Engineer: The target is an HMA domain-containing protein from Dyella: MRLYTRVLIAAKPETYSQAETDELRSTIASAPGIEEIASVSKHFKGGYDVVVQLTEDSVESFLGFLWKAGYRSAI

The starting nanobody, numbered sequentially, is: EVQLQASGGGLVQAGGSLRLSCAASGRIFGIPTYAWFRQAPGKEREFVTAISASGSSTSYTDSVKGRFTISRDNAKNTVYLEMNSLKPEDTAVYYCATSEFYIPPDDVDEGDLDYWGQGTQVTVSS

Modelled complex:
Amino acid sequence: MRLYTRVLIAAKPETYSQAETDELRSTIASAPGIEEIASVSKHFKGGYDVVVQLTEDSVESFLGFLWKAGYRSAI
Amino acid sequence: EVQLQASGGGLVQAGGSLRLSCAASGRIFGIPTYAWFRQAPGKEREFVTAISASGSSTSYTDSVKGRFTISRDNAKNTVYLEMNSLKPEDTAVYYCATSEFYIPPDDVDEGDLDYWGQGTQVTVSS
């Protein structure tokens, strides 16, 4: 089953830039199990509020992929 | 804010068994990774085992594989460490810990864990 999943991602190094946003989008697009990147937006407390379409059983592998790419993330 | 309460330690003969519990409270977001570490007298604190929030992924240090089992009860927000075939070398204070962010169990390092329990003493006599 495909689900839209909201993921909070800490910024690196906790500031925003267009280059950082572009790198994040590219990283997410290369993740296994990604069906769609629905949105990438700045979170008011810092970092990014990202909505992706994943299969239900891909959530932990996606979070693990982000970790290995140097991102701290949570749902 | 997450609070962790570890319990279940005690004195046991070599070859015996114990089950440790780690009850978490205060967590309302995310999929945390839980881990157990231990610190023997005069030694650095060392990794023992970790489990993902769903329970689908686990990791164990080599010296406990086949003897220790980590598990969790999602309804009770509690993680367990079942310790069998205990050896005097397992004598330590056992700490449970968790992170604010997801960490694959195979990648858990002490410095990545945000919240720590007080610890529970396990003593294995020969």

Analyst: Every structure and outcome here is computed from modelled interfaces rather than measured.

Engineer: Take F29V, S56R, F101Y and P104Y. Binder F29 grazes target I75, S56 hydrogen-bonds to E60, F101 lies against R72 and S73, and P104 against G64 and W67. Does this variant outperform the starting design, our first reference?

Analyst: No, it is predicted to underperform badly, with no reliable bound pose. Larger side chains at 56 and 104 may crowd the target's helix, but no mutation can be singled out.

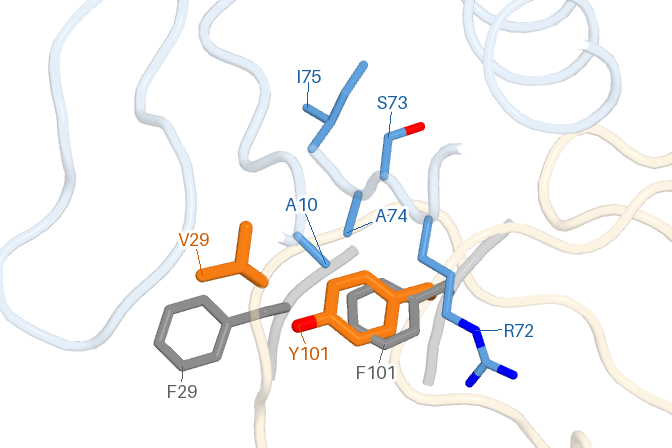
F101Y and F29V near target A10 and R72 to I75, with old side chains gray, new ones orange and target residues blue. Each close-up shows one of several predicted models, with close polar atoms joined by dashes; the text counts only contacts that most of the models share.

Engineer: Up, down or flat after G55S, S57R and E100M? Binder G55 and S57 in CDR2 make no lasting contact, and E100 in CDR3 brushes target A74.

Analyst: Flat, as predicted, so the reference stays. Binder R57 only grazes target E60, M100 still brushes A74, and S55 stays free. Binder F101 picks up target A10 and Y102 hydrogen-bonds to E60, without net benefit.

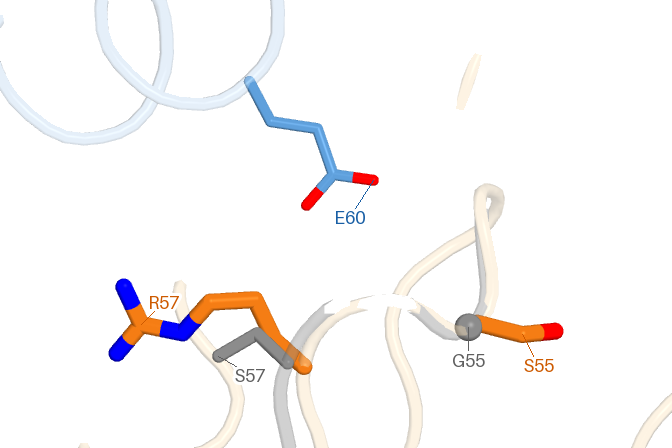
S57R and G55S with target E60.

Engineer: Binder S54 hydrogen-bonds to target E60, and P104 rests on G64 and W67. S54D with P104A: good idea or bad?

Analyst: Bad idea; predicted binding drops sharply and no convincing pose emerges. Aspartate would put a negative charge beside target E60, while alanine gives up proline's rigidity. Either could be responsible.

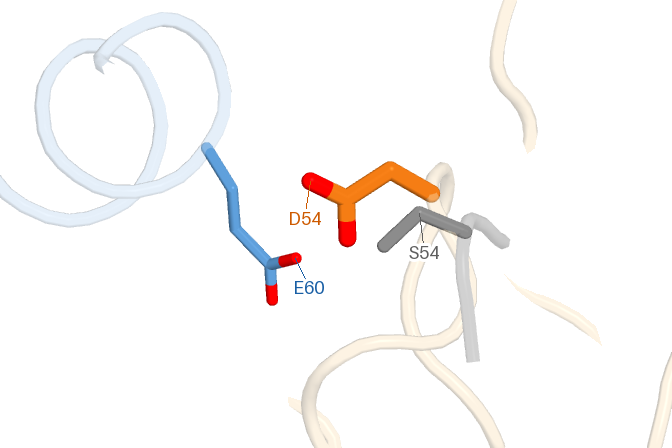
S54D with target E60.

Engineer: How does binding shift, if at all, with G30R, P32L, G55S and E100M? In CDR1, binder G30 shares a backbone hydrogen bond with target I75 and P32 has no stable contact. G55 is free and E100 skims A74.

Analyst: It shifts upward in the prediction, making this the reference. Binder L32 now packs against target A74, although R30 loses the backbone bond. S55 stays free and M100 skims S73 and A74. Those last two mutations already appeared in a neutral variant, so leucine's nonpolar contact is a plausible source of the gain.

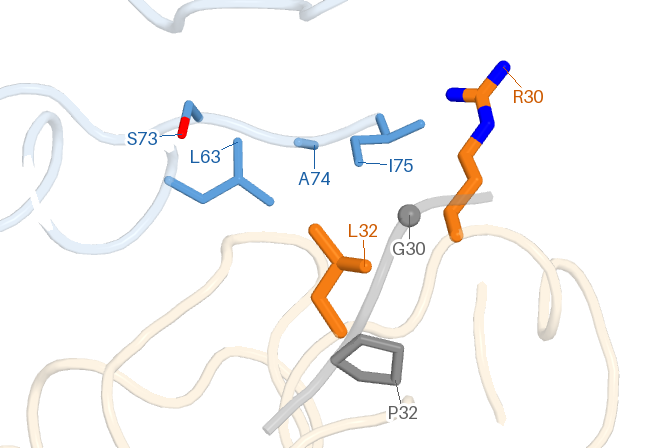
P32L and G30R near target L63, S73, A74 and I75.

Engineer: Are Y102V and D107I likely to reinforce the interaction? Binder Y102 covers target E60, L63 and G64 and pairs backbones with S73. D107 meets W67 and forms a salt bridge with K68.

Analyst: No, it is predicted to be severely undermined, leaving no trustworthy pose. Valine probably cannot span the helix surface as tyrosine does, and isoleucine cannot pair with a lysine.

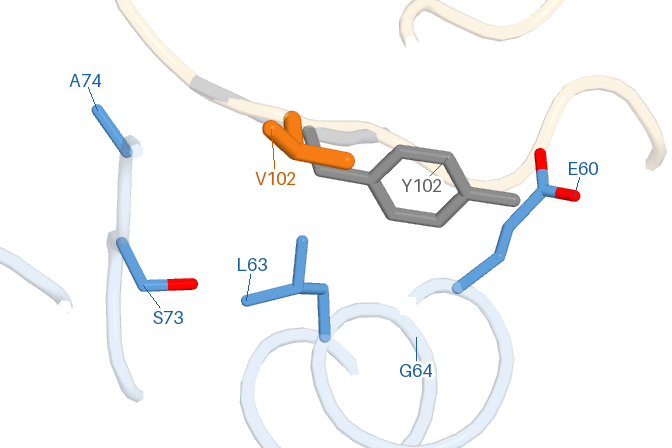
Y102V near target E60, L63, G64, S73 and A74.

Engineer: If the binder carried L32F and F101S, would binding strengthen? Its L32 touches target A74, and F101 lies across A10, R72 and S73.

Analyst: No, it is expected to weaken. Binder F32 loses the contact, and S101 keeps only target R72, adding a hydrogen bond. Binder S99 and D114 also engage R72, while D112 trades its salt bridge there for a hydrogen bond and S56 releases E60. The new polar contacts apparently cannot replace the lost packing.

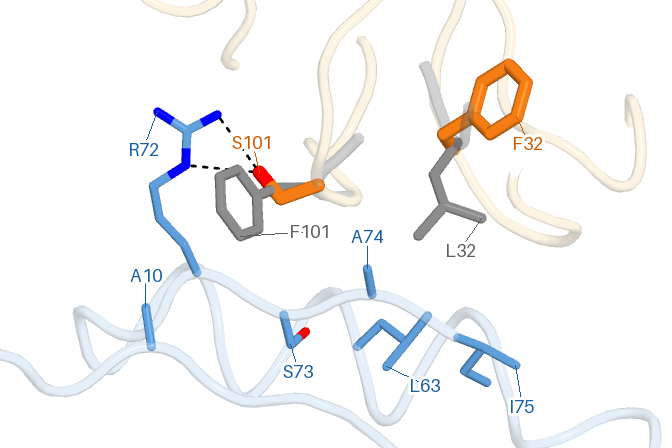
F101S and L32F near target A10, L63 and R72 to I75.

Engineer: Binder F29 has no steady partner, and S56 hydrogen-bonds to target E60. Is it correct that F29K with S56G outperforms the reference?

Analyst: Correct, by prediction, and it becomes the reference. Neither new residue holds the target, but binder S55 takes over hydrogen bonding to E60. Binder S99 bonds to R72 as D112 loses its salt bridge there. Glycine may let CDR2 turn more comfortably, though replacing an exposed phenylalanine could also contribute.

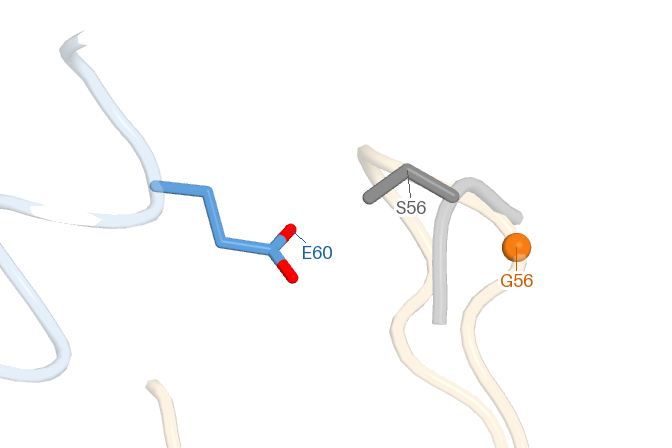
S56G with target E60.

Engineer: Up, down or flat after L32V, S52V, I103P and D107W? Binder L32 contacts target A74 and I75, S52 hydrogen-bonds to E60, and I103 and D107 touch W67, the latter with a hydrogen bond.

Analyst: Far down, in the model. Binder V32 loses contact, V52 meets target E60 without bonding, P103 stays on W67, and W107 leans on W67 and K68. Other CDR1 contacts appear, but binder S55 and S99 each lose a hydrogen bond. Stripping polar partners from E60 is one likely cost.

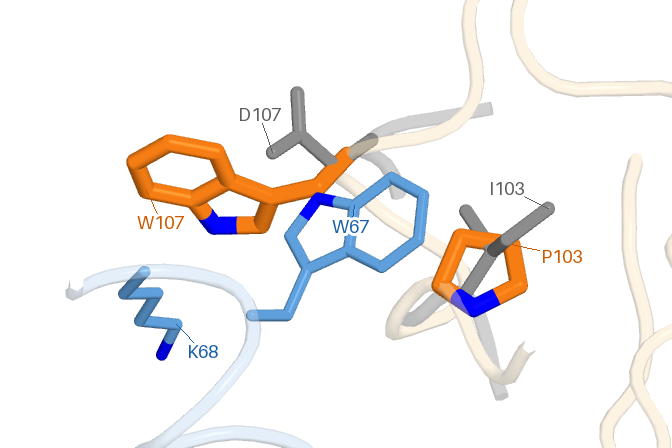
D107W and I103P with target W67 and K68.

Engineer: S55N and Y102Q: good idea or bad? Both original binder residues hydrogen-bond to target E60, and Y102 also covers L63 and G64 and pairs with the S73 backbone.

Analyst: Bad idea; predicted binding collapses, with no dependable pose. Both amides can donate hydrogen bonds, so that ability alone seems insufficient. Tyrosine's broad ring or serine's compactness may matter.

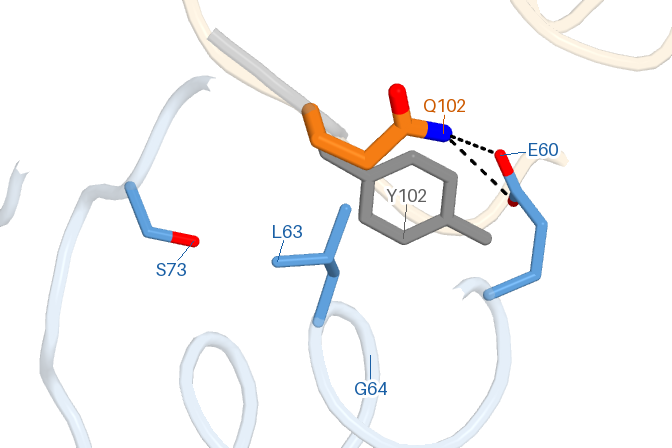
Y102Q near target E60, L63, G64 and S73.

Engineer: How does binding shift with S52R and S99G? These binder serines hydrogen-bond to target E60 and R72, respectively.

Analyst: It shifts steeply downward in the prediction, even though binder R52 forms a salt bridge with target E60. G99 loses R72, and although Y102 reaches W67, binder R30 and L32 come off the target's tail. The long arginine may displace the binder, or glycine may loosen the base of CDR3.

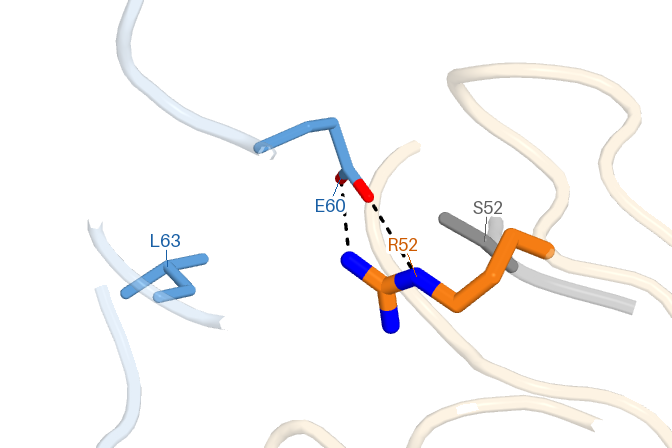
S52R with target E60 and L63.

Engineer: Would S54M, I103A and D106E reinforce the interaction? Binder S54 hydrogen-bonds to target E60, I103 rests on W67, and D106 has no regular contact.

Analyst: Yes, it is predicted to be reinforced, and this is the new reference. Binder M54 settles against target V59, E60, L63 and I75. A103 still touches W67, E106 stays free, and the hydrogen bond to W67 passes from binder D107 to D112. Methionine probably helps by covering a hydrophobic patch while neighbours keep E60 satisfied, though its effect isn't isolated.

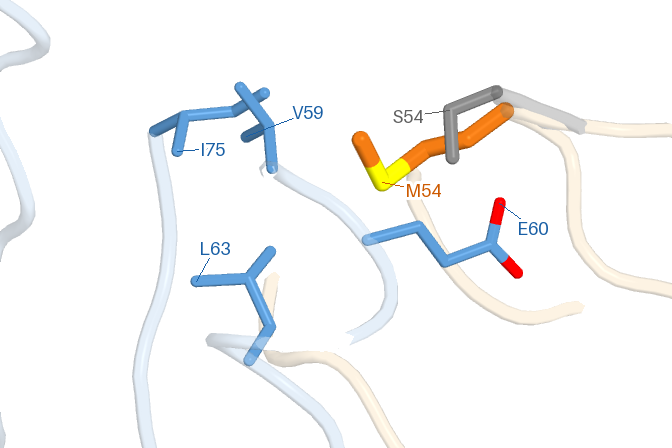
S54M with target V59, E60, L63 and I75.

Engineer: Would M100L, Y102H and A103R strengthen binding? Binder M100 brushes target S73 and A74, Y102 holds E60, L63, G64 and S73, and A103 touches W67.

Analyst: No, it is expected to weaken greatly. Binder H102 keeps the backbone pairing and some packing but loses target G64 and the E60 hydrogen bond. L100 grazes A74, R103 stays on W67, and D112 loses its bond to W67. Histidine's shorter reach is a reasonable suspect.

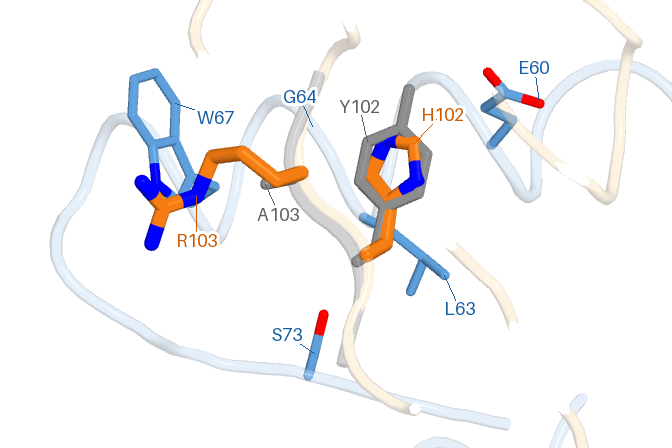
Y102H and A103R near target E60, L63, G64, W67 and S73.

Engineer: Binder L32 contacts target A74 and I75, F101 covers A10 and R72 to A74, and D114 forms a salt bridge with R72. Does a variant with L32K, F101Y and D114R outperform the reference?

Analyst: No, it is predicted to fall far short. Binder K32 only skims target I75, Y101 loses A74, and R114 has no partner. Binder R30 and M54 also leave I75, despite new salt bridges from D107 and D112. Positive charges probably suit neither the nonpolar tail nor the neighbourhood of R72.

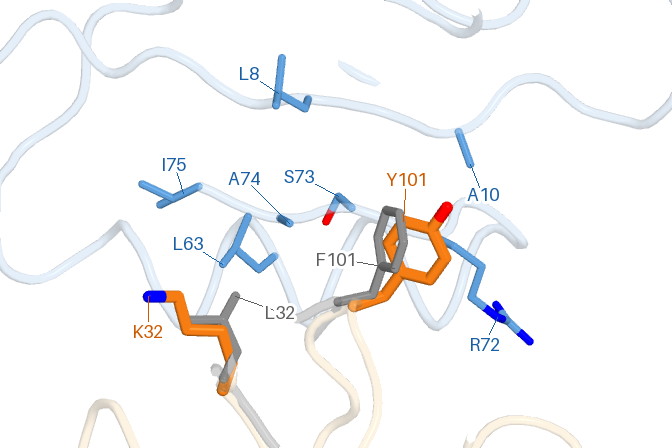
F101Y and L32K near target L8, A10, L63 and R72 to I75.

Engineer: Up, down or flat after L32P, M54T, M100Q and P104G? Binder L32 sits on target A74 and I75, M54 fills the patch around V59 and L63, M100 brushes S73 and A74, and P104 meets W67.

Analyst: Sharply down, by prediction. Binder P32 and G104 lose contact, T54 merely grazes target E60, Q100 grazes A74, and S55 releases E60. Binder I31 gains some packing, but the smaller side chains likely leave too much hydrophobic surface uncovered.

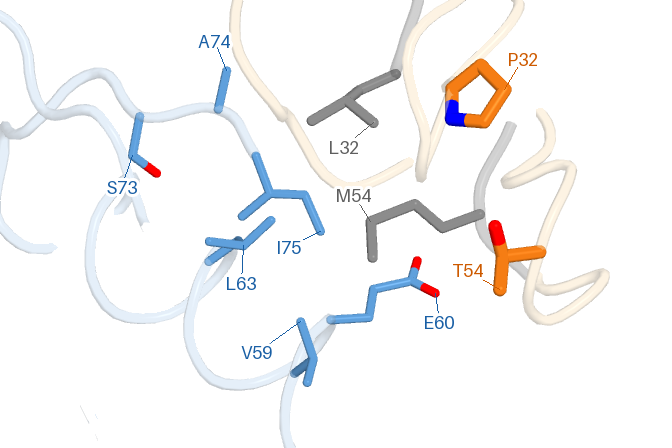
M54T and L32P near target V59, E60, L63 and S73 to I75.

Engineer: K29G, M54H and A103M: good idea or bad? Binder K29 grazes target I75, M54 contacts V59, E60, L63 and I75, and A103 touches W67.

Analyst: Bad idea; predicted binding drops. Binder H54 keeps target V59 and I75 and hydrogen-bonds to E60, but loses L63. G29 is free, and M103 stays on W67 while D107 moves from there to K68. A rigid, polar ring may fit the patch less well than flexible methionine.

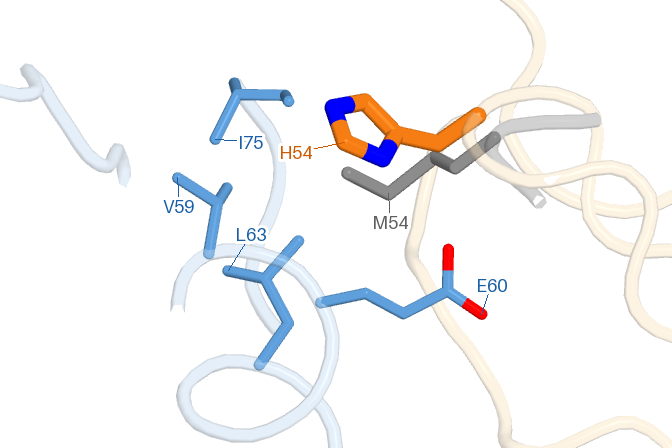
M54H with target V59, E60, L63 and I75.

Engineer: How does binding shift with L32G, S52T and D112W? Binder L32 rests on target A74 and I75, S52 bonds to E60, and D112 packs against W67 and hydrogen-bonds to both W67 and R72.

Analyst: It shifts far downward in the model. Binder G32 loses contact, and W112 touches target W67 and R72 without hydrogen bonds. T52 keeps its bond, but Y102 loses its own to E60, and M54 leaves L63. Tryptophan's bulk apparently cannot offset these losses.

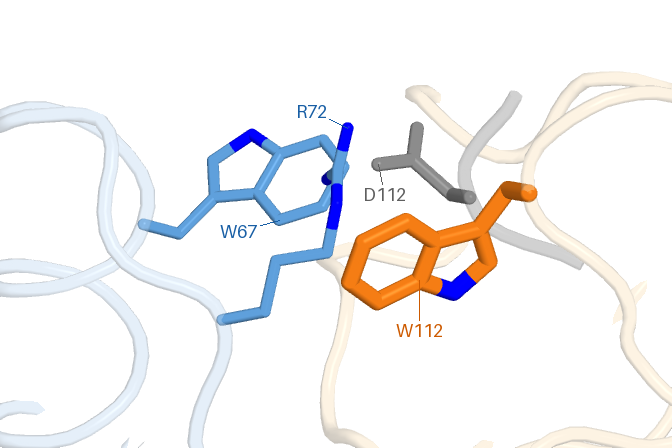
D112W with target W67 and R72.

Engineer: Which design is best overall?

Analyst: The reference carrying F29K, G30R, P32L, S54M, G55S, S56G, E100M, I103A and D106E. It is predicted to bind far better than the start, with a confidently modelled interface: EVQLQASGGGLVQAGGSLRLSCAASGRIKRILTYAWFRQAPGKEREFVTAISAMSGSTSYTDSVKGRFTISRDNAKNTVYLEMNSLKPEDTAVYYCATSMFYAPPEDVDEGDLDYWGQGTQVTVSS

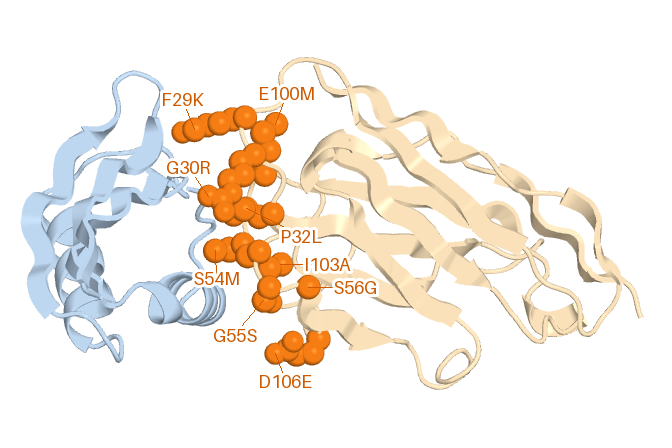
The final complex, with the target pale blue, the binder pale orange and changed side chains as orange spheres.

Engineer: What does this target want from a binder?

Analyst: The predictions favor nonpolar packing framed by hydrogen bonds. They favor leucine at binder position 32 against target A74 and I75, methionine at 54 over V59 and L63, phenylalanine at 101 across A10 and R72 to A74, and tyrosine at 102 along the helix. Target E60 suits hydroxyl donors from binder S52, S55 and Y102. Target R72 takes binder S99, D112 and D114, while W67 is surrounded by A103, P104, D107 and D112.

They disfavor negative charge beside target E60, positive charge near R72, shrinking or adding bulk at binder 32, and replacing F101, Y102 or P104. Because every variant combines mutations, these preferences for individual positions remain inferences.